# Mutating a nanobody against 6-phospho-beta-glucosidase

The surface that this nanobody covered on its target, a 6-phospho-beta-glucosidase from Bacillaceae, was largely helical, with a tyrosine, a valine and a methionine lying among charged side chains.

Here is the target sequence: MEVDFMKKAYGILYEIENLLRYSIEDTMSKEYGNDWFLKAPLTMKYQLYKKSFSSFYYHELISLIKGYPCFTTKFNSSAIIQLQETIPIRNKIAHCKALTQEEYDKLEVAHYATKMSVLSEVIIKLKNKMVYI

And here is the starting nanobody: QVQLQESGGGLVQAGGSLRLSCAASGSGFSKKTLGWYRQAPGKQREFVAISSRTYTTAAGSVKGRFTISRDNAKNTVYLQMNSLEPEDTAVYYCNVLEGFDIYWGQGTQVTVSA

Numbering runs sequentially along each chain, without an antibody scheme. At the outset, the binder's CDR2 loop lay against target Asp105, while CDR3 and several framework residues covered target Tyr112, Lys115 and Met116. All structures and changes in binding came from computation, and none was measured at the bench. Each mutant was made from, and compared with, the best design at that point, which I call the parent sequence.

1. The predicted effect of Arg53 to Gly was to leave target engagement comparable to that of the parent sequence. This CDR2 arginine had rested against target Gln101, whereas glycine only grazed target Asp105. Hydrogen bonds from binder Thr33 to target Glu108 and from binder Thr54 to Asp105 disappeared, while binder Leu97 gained target His111. The mutation was not kept.

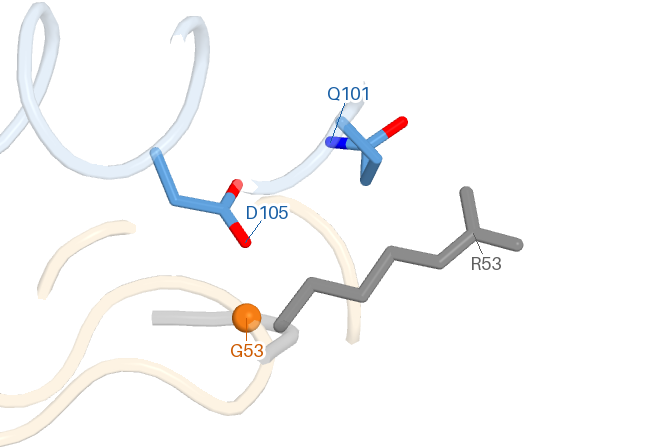
Arg53 to Gly near target Gln101 and Asp105, with the old side chain gray, the new residue orange and target residues blue. The close-ups each come from a single predicted structure, whose polar contacts are dashed; a bond that most other predictions lack is treated as absent in the text.

2. Carrying Thr56 to Ser, the binder formed a modelled interaction that about matched that of the parent sequence. Neither side chain at this CDR2 position kept in touch with the target, which probably explains the indifference. Threonine stayed.

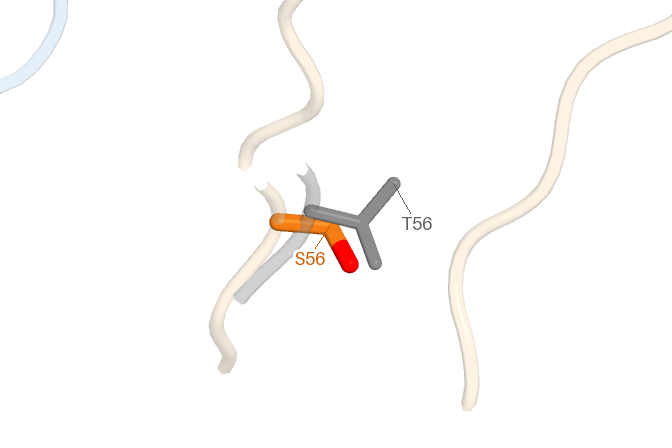
Thr56 to Ser, with no target residue near enough to draw.

3. With Gly99 to Arg and Phe100 to Trp, both in CDR3, the binder was predicted to hold the target about as firmly. Phenylalanine had packed against target Gly11, Ile12, Glu15 and His111. Tryptophan hydrogen-bonded to target Glu15 and Tyr132 and reached Leu19, Leu126, Lys127 and Met130. The arginine also met Tyr132, and binder Asp101 formed a salt bridge with target Lys127. These new contacts brought no net advantage, and neither mutation was retained.

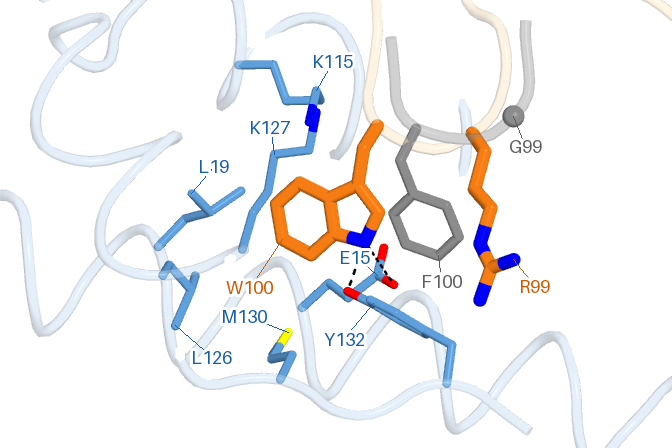
Gly99 to Arg and Phe100 to Trp near target Glu15, Lys127 and Tyr132, with the old binder laid onto the new pose.

4. The mutant Asp101 to Arg was classed by prediction as affinity-reducing. The CDR3 aspartate had only brushed target Lys115, and with arginine the binder could not be placed reliably. A positive charge near that lysine may have been unwelcome, though the uncertain structure could not show this. Aspartate stayed.

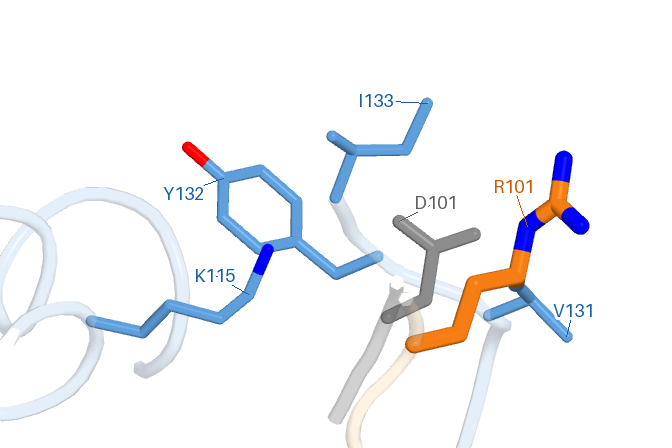
Asp101 to Arg with target Lys115, Val131, Tyr132 and Ile133.

5. Combining Arg53 to Gly with Thr56 to Ser had little effect on computed target engagement. Binder residue 53 again traded target Gln101 for a glancing touch on Asp105, binder Leu97 gained target His111, and binder Thr33 lost its hydrogen bond to target Glu108. Mutations that were neutral apart remained neutral together, and the parent sequence stood.

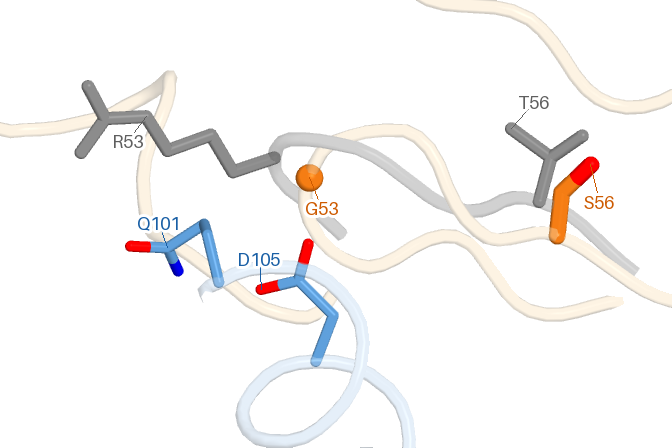
Arg53 to Gly and Thr56 to Ser with target Gln101 and Asp105.

6. Carrying Leu97 to Phe, the binder formed a stronger predicted interaction than the parent sequence did. The CDR3 leucine had leaned on target Glu108, and the ring extended that contact to Val109 and Tyr112. The binder shifted, bringing its Trp104 onto Tyr112, while its Ile50 left that tyrosine and its Thr54 stopped hydrogen-bonding to target Asp105. Broader nonpolar packing plausibly outweighed those losses. Phe97 was carried forward.

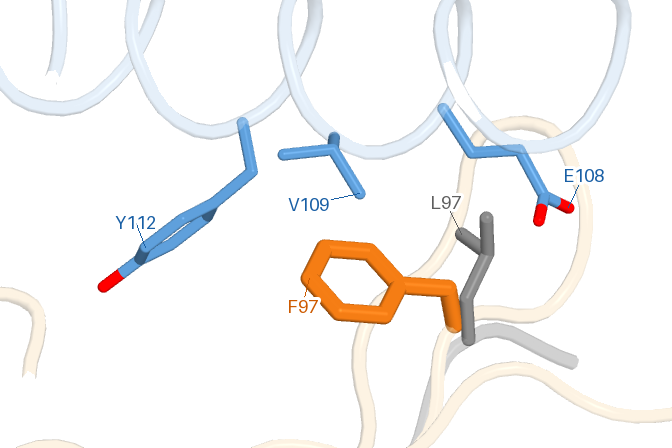
Leu97 to Phe beside target Glu108, Val109 and Tyr112, with the old binder laid onto the new pose.

7. With Ser52 to Ala, the binder was expected to hold the target less firmly. The CDR2 serine had sat against target Asp105, while alanine, lacking the hydroxyl, scarcely reached Val109. The pose moved, restoring the binder's Ile50 packing and Thr54 hydrogen bonds but taking its Trp104 off target Tyr112. That partial return to the earlier arrangement may have been the cost. Serine stayed.

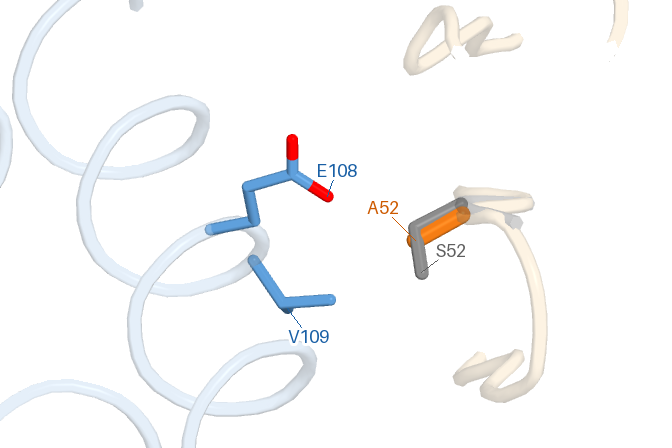
Ser52 to Ala near target Glu108 and Val109, with the old binder laid onto the new pose.

8. The mutant pairing Gly99 to Lys with Phe100 to Trp came out as sharply affinity-reducing in the prediction. In the parent sequence, the glycine backbone hydrogen-bonded to target Glu108, and the phenylalanine lay against target Lys8, Gly11, Ile12, Glu15 and His111. The mutant had no dependable pose and was dropped. Neither mutation could be blamed alone, especially as a similar pair had been tolerated in the starting design.

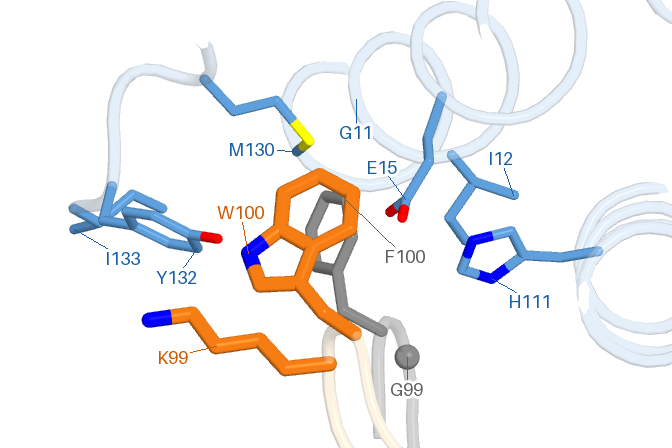
Gly99 to Lys and Phe100 to Trp near target Ile12, Glu15, His111 and Tyr132.

9. The effect of Ile102 to Val was to improve predicted target engagement. Both side chains at this CDR3 position packed against target Tyr112, so the contacts did not explain why trimming a carbon helped. Val102 joined Phe97 in the parent sequence.

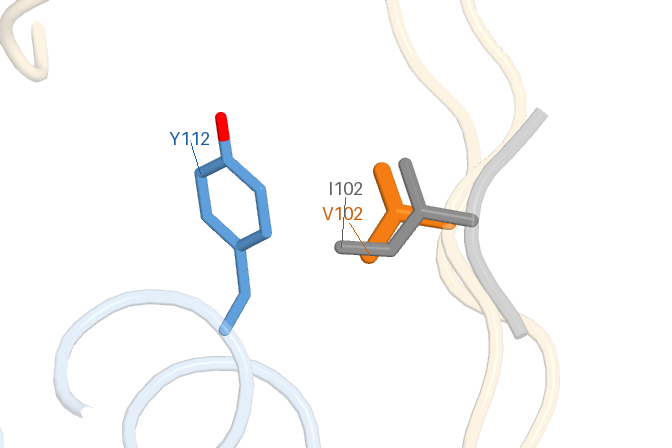
Ile102 to Val beside target Tyr112.

10. Carrying Ser52 to Leu, the binder formed a far weaker modelled interaction. Serine had fitted against target Asp105, but leucine left the binder without a trustworthy placement. A bulky, greasy side chain probably found too little room beside that carboxylate. The mutation was discarded.

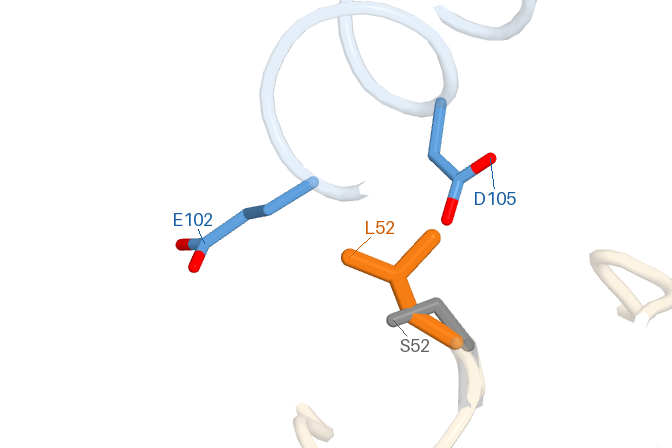
Ser52 to Leu near target Glu102 and Asp105, with the mutant laid onto the earlier pose.

11. With Phe100 to Asn, the binder was predicted to hold the target far less firmly. Asparagine kept the contact with target His111 and the backbone hydrogen bond to Lys115, and even hydrogen-bonded to Glu15, but it gave up target Gly11 and Ile12. A polar bond apparently could not replace the nonpolar surface of the ring. Phenylalanine stayed.

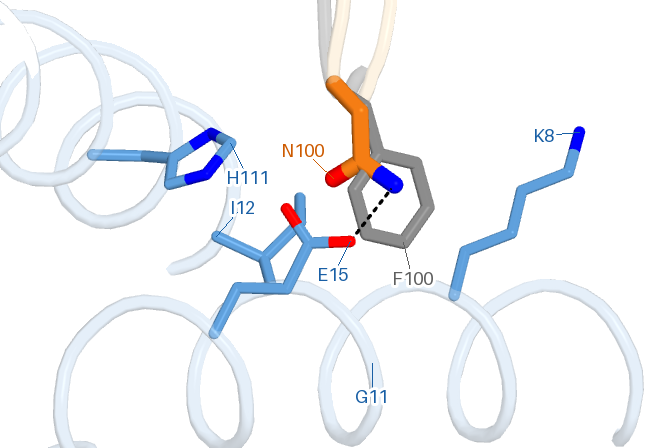
Phe100 to Asn with target Lys8, Gly11, Ile12, Glu15 and His111.

12. Phe100 to Met left computed target engagement comparable to that of the parent sequence. Methionine lost the backbone hydrogen bond to target Lys115 but preserved the packing against Gly11, Ile12, Glu15 and His111. Set beside the asparagine result, this suggested that hydrophobic bulk mattered more here than aromaticity or that bond. The parent sequence was unchanged.

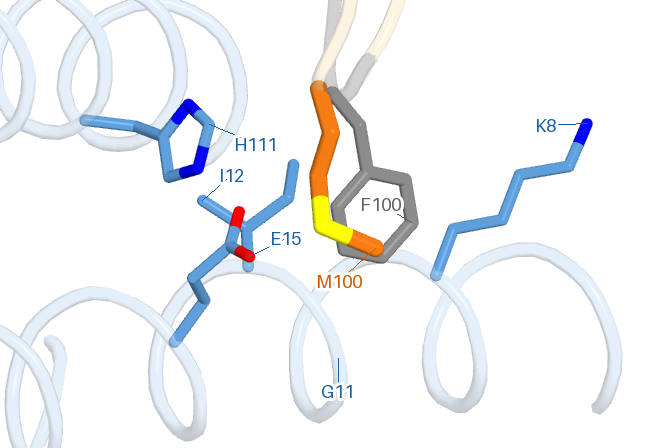
Phe100 to Met with target Lys8, Gly11, Ile12, Glu15 and His111.

13. Carrying Gly99 to Tyr, the binder made a weaker predicted interaction. The backbone hydrogen bond to target Glu108 survived, and the ring added packing against target Lys8 and Ile12, so the contacts did not account for the decline. Perhaps the loop preferred the backbone freedom of glycine, which was retained.

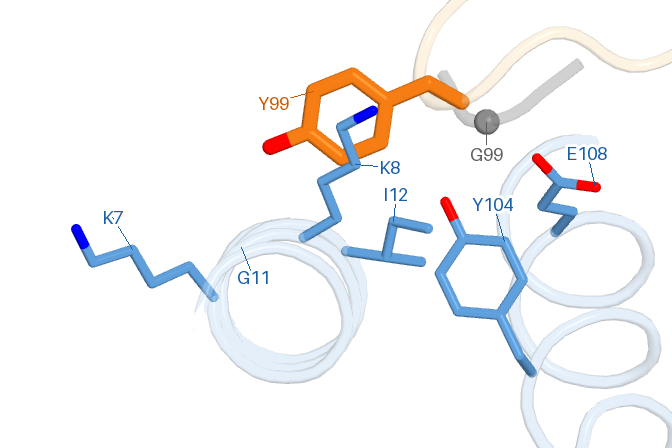
Gly99 to Tyr near target Lys8, Ile12, Tyr104 and Glu108.

14. With Tyr55 to Val, the modelled hold on the target was much less firm. The CDR2 tyrosine had spanned target Glu102 and Lys106, whereas valine reached only Glu102. The binder shifted, and its Ser52 gained a hydrogen bond to target Asp105, which seemingly did not make up for losing a ring against the lysine. Tyrosine stayed.

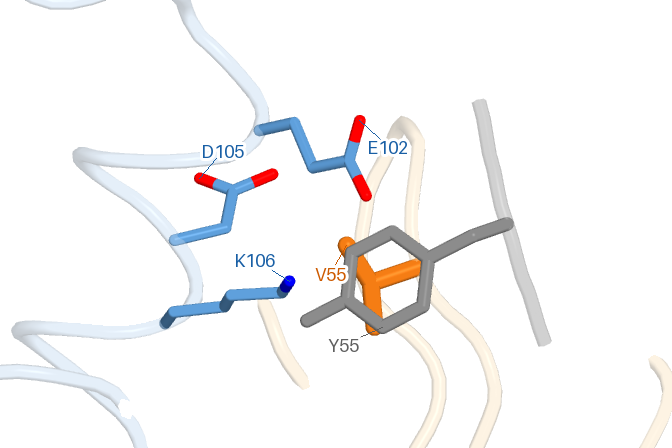
Tyr55 to Val with target Glu102, Asp105 and Lys106.

15. The mutant Arg53 to Val was predicted to be strongly affinity-reducing. Arginine had rested on target Gln101, and with valine no convincing pose emerged. Because glycine had been tolerated here, albeit in an earlier parent sequence, the trouble more likely lay in fitting a beta-branched residue into the loop than in losing arginine. Valine was not kept.

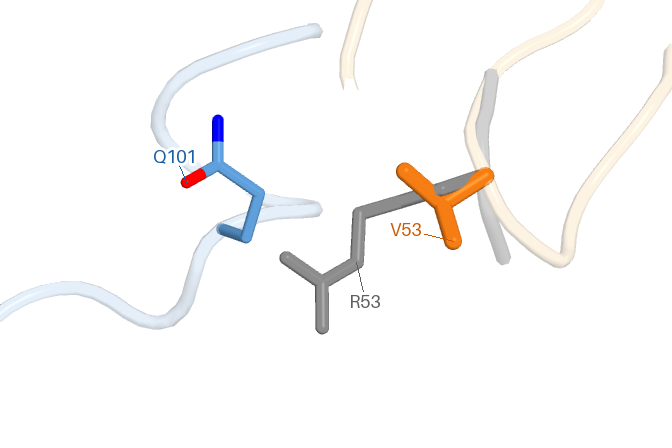
Arg53 to Val near target Gln101, with the mutant laid onto the earlier pose.

16. Together, Thr33 to Val and Ser52 to Ala improved predicted target engagement. The CDR1 threonine had hydrogen-bonded to target Asp105, while valine, similar in shape but nonpolar, packed against Glu108 and Tyr112. Alanine kept serine's contact with Asp105. As the pose shifted, binder Tyr37 gained target Met116, binder Ile50 regained Tyr112, and binder Thr54 recovered a backbone hydrogen bond to Asp105. Binder Tyr55 left target Glu102, and binder Phe97 left target Glu108 and Val109. Alanine alone had hurt an earlier parent sequence, so its effect may have depended on its neighbours, but Val33 was never tested separately. Both mutations were carried forward.

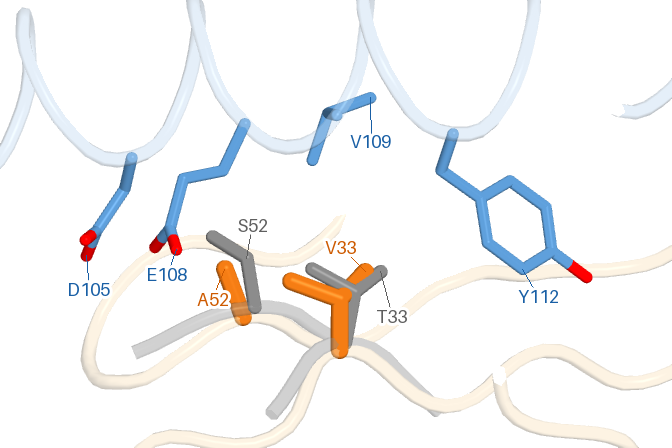
Thr33 to Val and Ser52 to Ala near target Asp105, Glu108, Val109 and Tyr112, with the old binder laid onto the new pose.

17. Carrying Tyr55 to Thr, the binder formed a weaker computed interaction. Tyrosine by now hydrogen-bonded to target Glu85 and lay across Asp105, Lys106 and Val109. Threonine kept the backbone hydrogen bond to Asp105 but packed only against that residue and Glu102. Elsewhere, binder Phe100 gained target Ile123, Leu126 and Lys127, while binder Phe97 lost target Leu119. A short side chain again seemed unable to replace the ring, and tyrosine stayed.

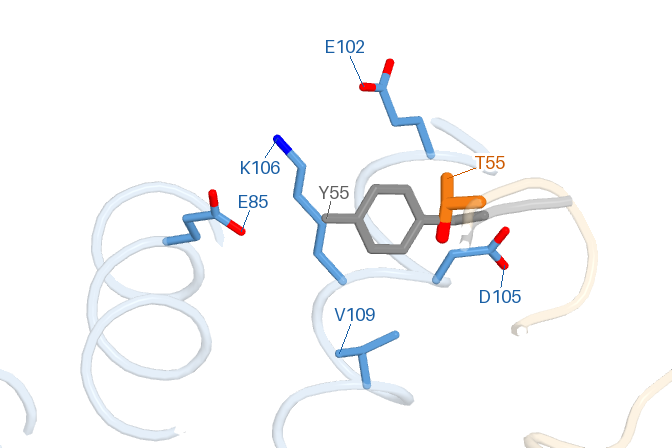
Tyr55 to Thr with target Glu85, Glu102, Asp105, Lys106 and Val109.

The best design overall was mutant 16, which carried Thr33 to Val, Ser52 to Ala, Leu97 to Phe and Ile102 to Val. Its interface was confidently modelled, and it was predicted to bind far better than the starting nanobody.

Here is its sequence: QVQLQESGGGLVQAGGSLRLSCAASGSGFSKKVLGWYRQAPGKQREFVAISARTYTTAAGSVKGRFTISRDNAKNTVYLQMNSLEPEDTAVYYCNVFEGFDVYWGQGTQVTVSA

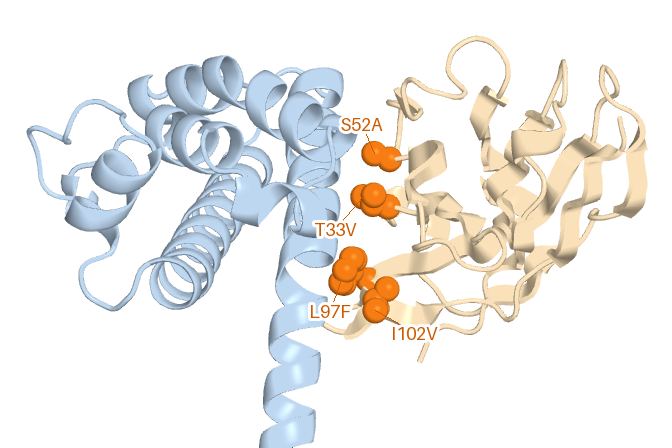
The whole final complex, with the target pale blue, the binder pale orange and the side chains that differ from the start as orange spheres.

So what did this target want from a binder? The predictions favored nonpolar packing around target Tyr112 and Met116, supplied by binder Phe97, Val33 (introduced with Ala52) and the framework's Tyr37, Ile50 and Trp104, with binder Asn95 hydrogen-bonding to the tyrosine. Around target Asp105, they favored a small binder residue at 52, beside the hydrogen-bonding Thr54, and a tyrosine at 55 that could reach target Glu85 and Lys106. In CDR3, they favored glycine at 99, valine over isoleucine at 102, and a large hydrophobic residue at 100, which finally lay against target Leu19, Lys115 and Leu119. They argued against giving the binder leucine at 52, valine at 53, a short side chain at 55, tyrosine at 99, a small polar residue at 100 or arginine at 101.